# Nanobody variants against a Vibrio ribbon-helix-helix domain-containing protein

Target, a ribbon-helix-helix domain-containing protein from Vibrio: MCEIFANQPKENYQFITRSVRIDGHATSVKLEASFWNILEEIAQAQSMSLPRFIGLIYREALEYTGDITNFASLLRCACLIYLRDPTDVMTHVRSQLLASRTSTV

Starting nanobody (the binder), numbered sequentially along the chain: QVQLQESGGGLVQAGGSLRLSCAASGQTDSILSMGWFRQAPGKEREFVALIFSSTGITYYADSVQGRFTISRDNAETTVYLQMNSLKPEDTAVYYCAAKILGSDDEPNKWDYWGQGTQVTVSS

The two are predicted to dock like this:
Amino acid sequence: MCEIFANQPKENYQFITRSVRIDGHATSVKLEASFWNILEEIAQAQSMSLPRFIGLIYREALEYTGDITNFASLLRCACLIYLRDPTDVMTHVRSQLLASRTSTV
Amino acid sequence: QVQLQESGGGLVQAGGSLRLSCAASGQTDSILSMGWFRQAPGKEREFVALIFSSTGITYYADSVQGRFTISRDNAETTVYLQMNSLKPEDTAVYYCAAKILGSDDEPNKWDYWGQGTQVTVSS
């Protein structure tokens, strides 16, 4: 029996609902605490605030797919993509972000 | 509140190795990441490495990739920086820093800093 899963801290999977502003509209997102923590990691790794990072995901997903259904599930799956190969994901994302900016540094 | 204390700095010859430690105390369960920065005389403070508390995933500055390794000891919430193949240009004051969950006003702003430890690499 895998106690590592069944006896994990309850805080890991407590639901947390956050209001996220996307293009001037507030949207409510409900995720387990562990997913919020991973999203914060990804945001920090890109030198981006969490609200800005989530807004970016929303806009890009809308551009690629034409609609957004079940945004919370999309975010959970993004965390899984990141955890599978975080170095490769971050290299791709940072390269893309730098190419789209006009920065003096 | 989180307090950070660096140790392990010193004088070492080029090509040598040194291990820095950063002990975190206080409300350490709120830490998102811990990292190392350095500042040489007359230069801006620069990022060296970070480690995320929950996943243990690490990131490095290009200038130290392959030579430096950040790691942790979860028993004491202590983070280490193993510095190998040291060069004179690695000479700097090394600072430990911590970023707190939910403190995302500025993504590059770290919330707590240690006092620094001097590393000097002689040729």

All structures and binding outcomes described here were computed, not measured.

## Variant 1: L32Y and D104G

In the binder, Leu32 of CDR1 lay against the target's helical residues Glu40, Glu41 and Gln44, while Asp104 of CDR3 grazed target Ser49. Mutating both produced a large predicted loss relative to the starting design, which remained the current lead. The variant could not be placed reliably on the target. Tyrosine may have been too bulky against the helix, or glycine may have loosened CDR3.

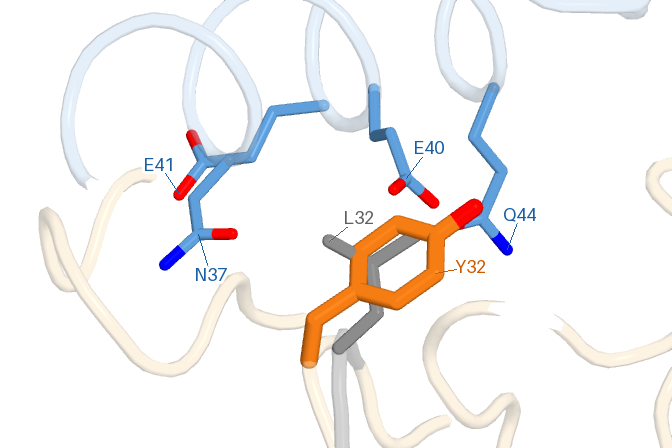
L32Y near target Asn37, Glu40, Glu41 and Gln44, overlaid on the earlier pose, with the old side chain gray, the new one orange and target residues blue. Only one of the repeated predictions is pictured each time, with dashes for its possible hydrogen bonds; a bond that most other predictions lack is treated as absent in the text.

## Variant 2: F52I, G102V and N108K

The binder's Phe52, in CDR2, covered target Glu41, Gln44 and Ala45. In CDR3, the Gly102 backbone hydrogen-bonded to target Glu40, and Asn108 brushed target Ser47. This variant ranked far lower than the current lead. No dependable binding geometry emerged. Losing the broad aromatic ring was a plausible cause, although the three mutations could not be separated.

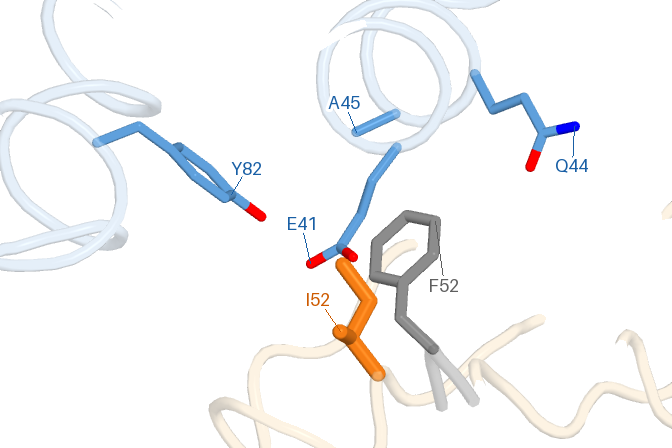
F52I with target Glu41, Gln44, Ala45 and Tyr82.

## Variant 3: S33H

Ser33, in the binder's CDR1, formed a hydrogen bond with target Gln44. The predicted effect of replacing it with histidine was strongly negative. The complex had no credible arrangement, which suggested that a small hydroxyl fitted beside Gln44 where an imidazole ring did not.

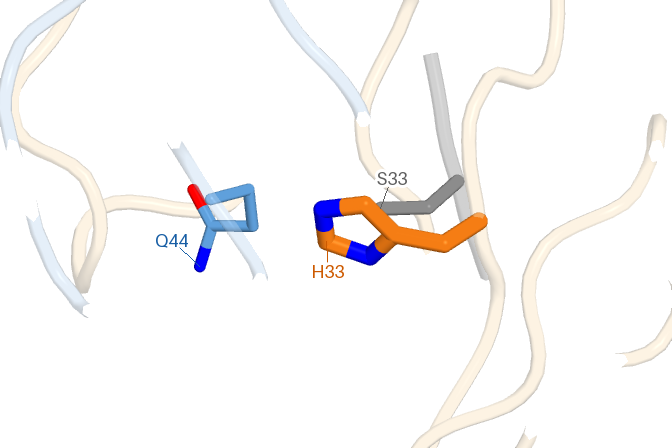
S33H beside target Gln44.

## Variant 4: Y59M

The binder's Tyr59, in CDR2, hydrogen-bonded to target Tyr82 and rested on target Met90. Methionine gave a predicted gain, and this variant became the current lead. Met59 contacted target Ala45, Met90 and Leu97. A flexible, nonpolar side chain probably fitted this hydrophobic patch well enough to outweigh the lost hydrogen bond.

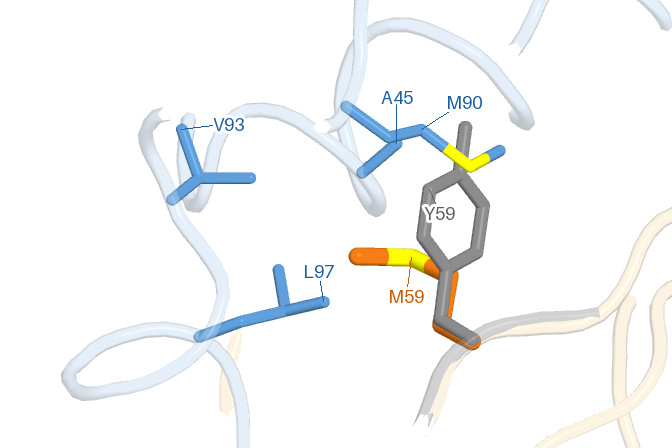
Y59M with target Ala45, Met90, Val93 and Leu97, the old binder superposed on the new pose.

## Variant 5: K99S

Lys99, in the binder's CDR3, lay against target Gln44. Shortening it to serine caused a large predicted loss. The binder's position on the target became uncertain. Serine was probably too short to replace the packing supplied by lysine's long side chain, and it also removed a positive charge.

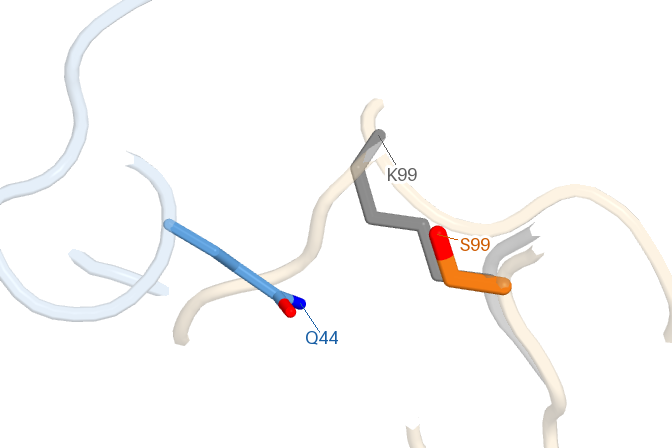
K99S beside target Gln44, with the variant overlaid on the earlier pose.

## Variant 6: L101F and N108K

In the current lead, binder Leu101 touched target Asn37, and binder Asn108 hydrogen-bonded to target Ser47. The double mutant ranked about level with it and was not retained. Phe101 reached target Glu40 as well as Asn37, whereas Lys108 made only glancing contact with target Ser100, Arg101 and Thr104. The added packing may have offset the lost hydrogen bond, or both may have mattered little.

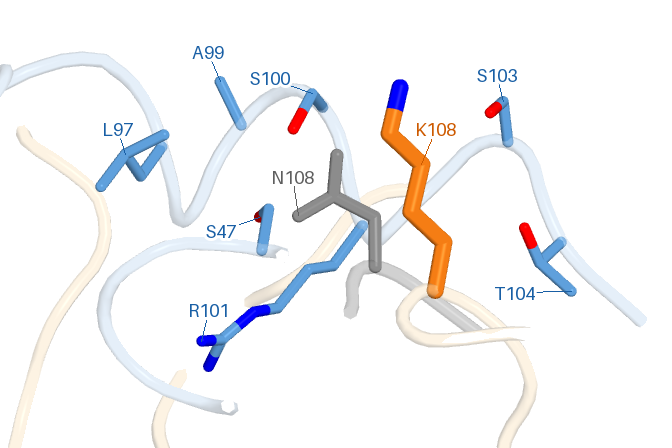
N108K with target Ser47, Leu97, Ser100, Arg101 and Thr104.

## Variant 7: G102Y

Binder Gly102 engaged target Glu40 through a backbone hydrogen bond. With tyrosine there, the predicted effect was neutral, and the current lead stood. Tyr102 kept that bond, added one to target Asn37, and lay against target Arg18, Trp36 and Glu40. The binder shifted, bringing its Asp105 onto target Pro51 and separating its Phe47 from target Leu98. The position apparently had room for a large side chain, but extra contacts brought no net benefit.

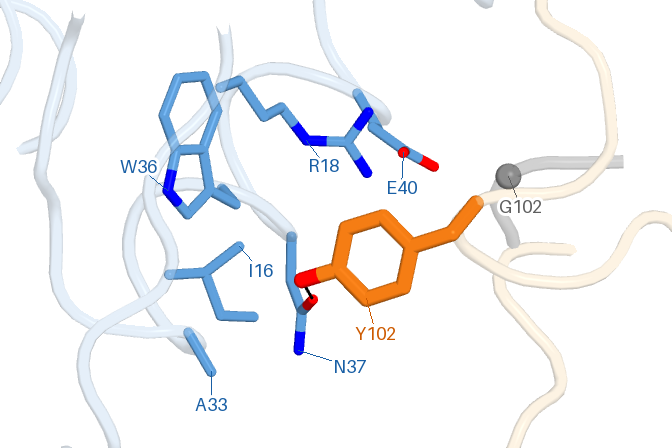
G102Y among target Ile16, Arg18, Ala33, Trp36, Asn37 and Glu40.

## Variant 8: F52Q and K99H

Binder Phe52 now contacted target Glu41, Gln44, Ala45 and Met90, and binder Lys99 also adjoined Gln44. Replacing both led to a large predicted loss. No trustworthy pose was obtained. Both mutations altered the packing around target Gln44, and either could have been responsible, since earlier variants lacking Phe52 or Lys99 had fared similarly.

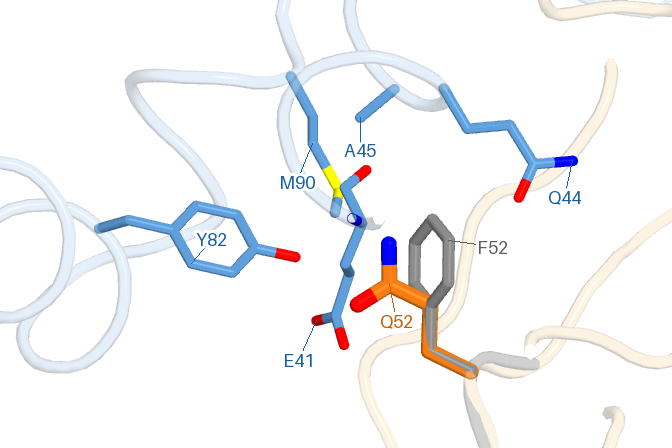
F52Q near target Glu41, Gln44, Ala45, Tyr82 and Met90, with the variant superposed on the earlier pose.

## Variant 9: K109S

Lys109, in the binder's CDR3, had no persistent contact with the target. Serine left predicted binding essentially unchanged and was not adopted. Ser109 likewise stayed clear of the target, and binder Phe47 lost its contact with target Leu98. Both that contact and position 109 appeared to contribute little.

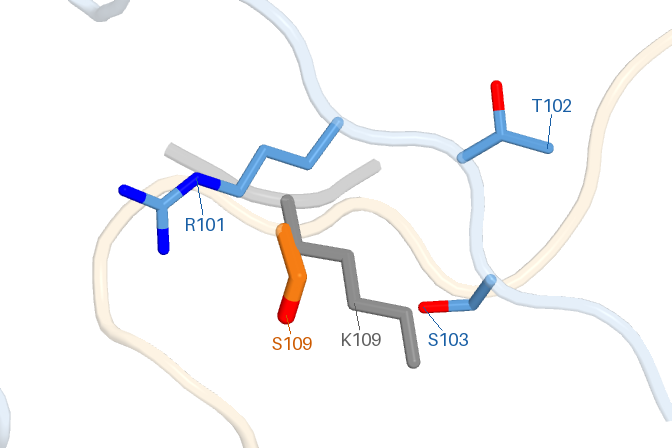
K109S with target Arg101, Thr102 and Ser103.

## Variant 10: L50I and D105F

The binder's Leu50, in CDR2, rested against target Leu98, and its Asp105, in CDR3, skimmed target Ser49. The predicted effect of this pair was negative. Ile50 no longer met Leu98 and only grazed target Gln44, while Phe105 settled against target Leu50 and Pro51. The new hydrophobic contact may have failed to compensate for the one lost, though neither mutation was tested alone.

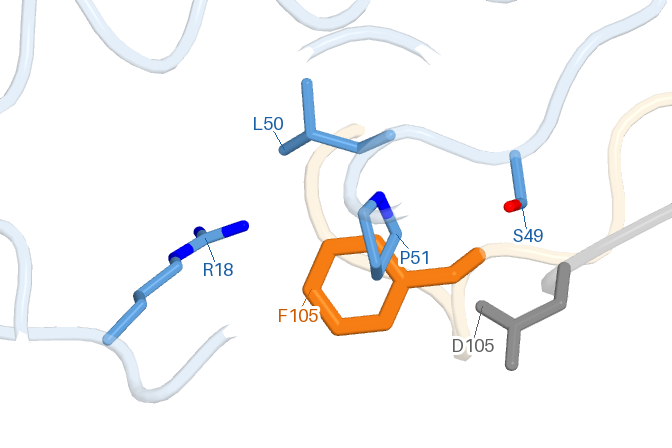
D105F with target Arg18, Ser49, Leu50 and Pro51.

## Variant 11: I57R and G102L

Ile57, in the binder's CDR2, lay on target Tyr82, Pro86 and Met90, and binder Gly102 made its backbone bond to target Glu40. The variant ranked about the same as the current lead, which was kept. Arg57 hydrogen-bonded to Tyr82 and contacted both it and Met90. Leu102 preserved the backbone bond and added side-chain contact with Glu40. The pose moved, however, and binder Ser54 lost its hydrogen bond to target Glu41, so these changes may have cancelled out.

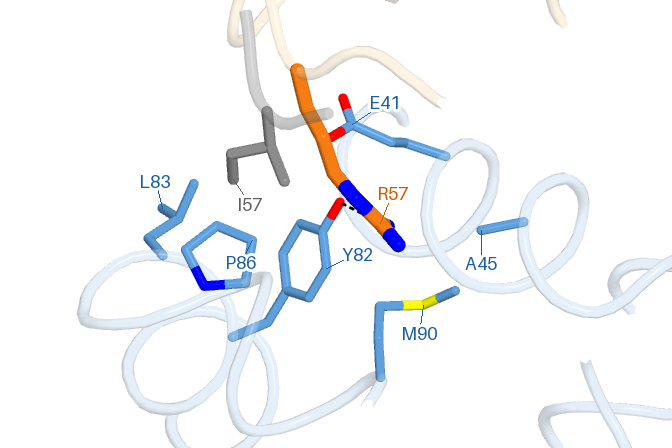
I57R with target Glu41, Ala45, Tyr82, Leu83, Pro86 and Met90.

## Variant 12: S33N, L50V and G102D

These mutations replaced binder Ser33, hydrogen-bonded to target Gln44; binder Leu50, in contact with target Leu98; and binder Gly102, bonded through its backbone to target Glu40. Together they ranked far lower. The prediction did not settle on a reliable complex. Disturbing Ser33 again was one possible explanation, as were the shorter side chain at position 50 and an acidic residue placed near Glu40.

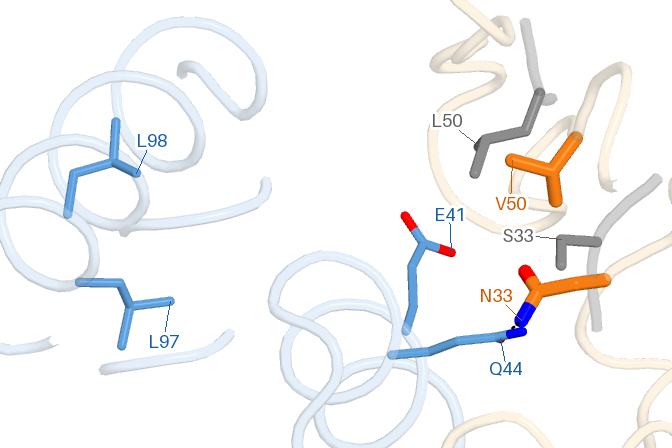
L50V and S33N with target Glu41, Gln44, Leu97 and Leu98.

## Variant 13: I57R and L101Y

Binder Ile57 contacted target Tyr82, Pro86 and Met90, and binder Leu101 contacted target Asn37. Here the predicted effect was positive, and both mutations joined Y59M in the current lead. Arg57 hydrogen-bonded to the backbone of target Tyr82 and Leu83 and lay against Leu83 and Pro86. Tyr101 touched target Asn37 and Glu40, while binder Ser54 lost its bond to target Glu41.

Arginine is well suited to donating hydrogen bonds to exposed carbonyls at a helix end, which may have helped. However, I57R had given no gain alongside G102L, nor had an aromatic residue at position 101 alongside N108K, so the credit belonged to the pair.

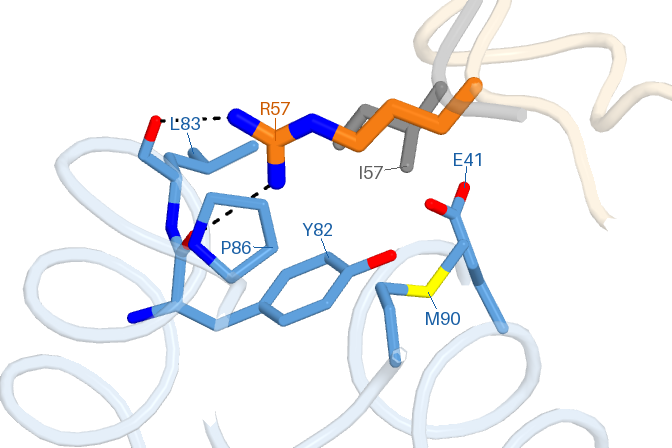
I57R with target Glu41, Tyr82, Leu83, Pro86 and Met90.

## Variant 14: M59P and G102D

In the current lead, binder Met59 reached target Ala45, Met90, Arg94 and Leu97, and the Gly102 backbone still bound target Glu40. The two mutations resulted in a predicted loss. Pro59 touched only target Met90 and Val93, and binder Arg57 lost its bond to the backbone of target Tyr82. Asp102 kept the backbone bond and formed a salt bridge with target Arg18, but sat close to the like-charged Glu40. Reduced hydrophobic coverage and charge repulsion could each have contributed.

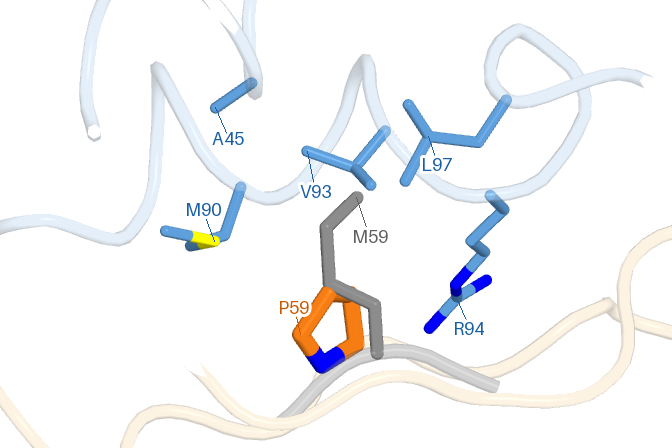
M59P with target Ala45, Met90, Val93, Arg94 and Leu97.

## Variant 15: F52L and S54K

Binder Phe52 lay across target Glu41, Gln44 and Ala45, while nearby Ser54 lightly touched target Ile38 and Glu41. This variant ranked far below the current lead. Its placement on the target was unresolved. As with isoleucine and glutamine, leucine may have been unable to stand in for the flat ring, although Phe52 was never mutated alone and Lys54 could have crowded the helix.

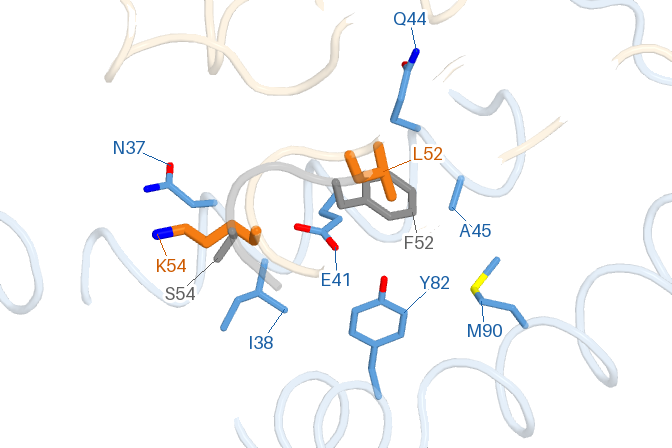
F52L and S54K with target Asn37, Ile38, Glu41, Gln44, Ala45, Tyr82 and Met90.

## Variant 16: S33I, T55G and R57L

On the binder, Ser33 hydrogen-bonded to target Gln44, Thr55 bonded to and lay against target Glu41, and Arg57 bound the backbone of target Tyr82 and Leu83. The predicted loss from replacing all three was large. Ile33 touched Gln44 without a hydrogen bond, Gly55 bonded to Glu41 through its backbone, and Leu57 lay on target Thr87 and Met90.

The binder shifted, and its Ser54 and Pro107 gained backbone hydrogen bonds to target Glu41 and Gln44, respectively. Binder Met59, Tyr101 and Pro107 lost contact with target Met90, Glu40 and Met48, in that order. The new backbone bonds apparently could not make up for the lost side-chain bonds and packing.

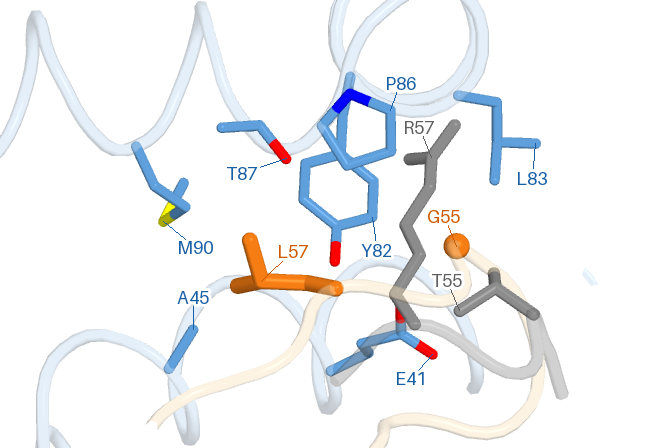
R57L and T55G with target Glu41, Ala45, Tyr82, Leu83, Pro86, Thr87 and Met90.

## Variant 17: I100L, G102R and P107E

In the binder's CDR3, Ile100 had no consistent target contact, Gly102 made its backbone bond to target Glu40, and Pro107 rested on target Ser47 and Met48. The triple mutant ranked higher and became the current lead. Arg102 retained the backbone bond, formed a salt bridge with Glu40 and hydrogen-bonded to target Asn37. Glu107 lay along target Met48, Ser49 and Arg52 and formed a salt bridge with Arg52. Leu100 only brushed Glu40, and binder Tyr101 lost contact with it. Charge complementarity on both sides of the loop was the likeliest explanation, though no mutation was isolated.

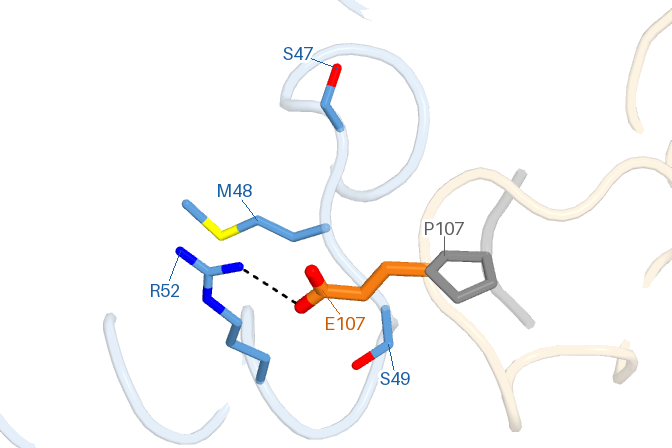
P107E with target Ser47, Met48, Ser49 and Arg52.

## Final design and target preferences

The best design overall was variant 17, carrying I57R, Y59M, I100L, L101Y, G102R and P107E. It ranked far higher than the starting design, and its predicted interface was of moderate confidence.

Final nanobody: QVQLQESGGGLVQAGGSLRLSCAASGQTDSILSMGWFRQAPGKEREFVALIFSSTGRTMYADSVQGRFTISRDNAETTVYLQMNSLKPEDTAVYYCAAKLYRSDDEENKWDYWGQGTQVTVSS

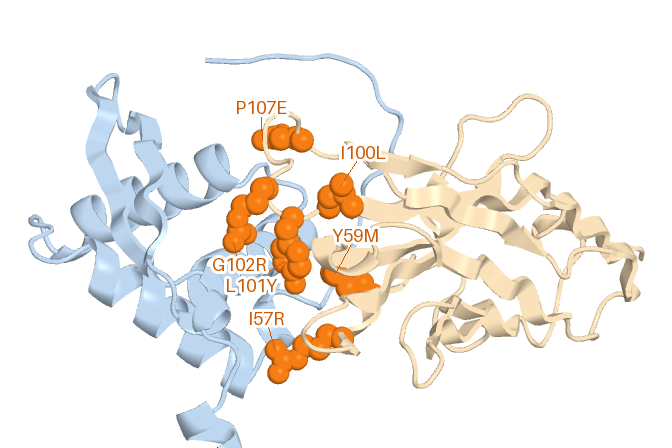
The final complex, with the target pale blue, the binder pale orange and side chains differing from the start shown as orange spheres.

The predictions favored preserving the binder residues along the target helix from Asn37 to Ala45. Target Gln44 was met by a small hydrogen-bonding Ser33, a long Lys99 and an aromatic Phe52, while binder Leu32 lay on Glu40 and Glu41 and Thr55 hydrogen-bonded to Glu41. Every variant that altered one of these five binder residues showed a large predicted loss, although only positions 33 and 99 were tested singly.

Around this core, the predictions favored a flexible hydrophobic residue at binder position 59 against target Ala45, Met90 and Val93, the only gain traced to a single mutation. In combinations, they favored arginine at 57 for the backbone of target Tyr82 and Leu83, tyrosine at 101 against target Asn37, a positive side chain at 102 for target Glu40, and a negative one at 107 for target Arg52.

Beyond changes to the core, the predictions argued against combinations containing aspartate at binder position 102, proline at 59, or a β-branched residue at 50. Adding uncharged bulk at 102 brought more contacts but no predicted gain.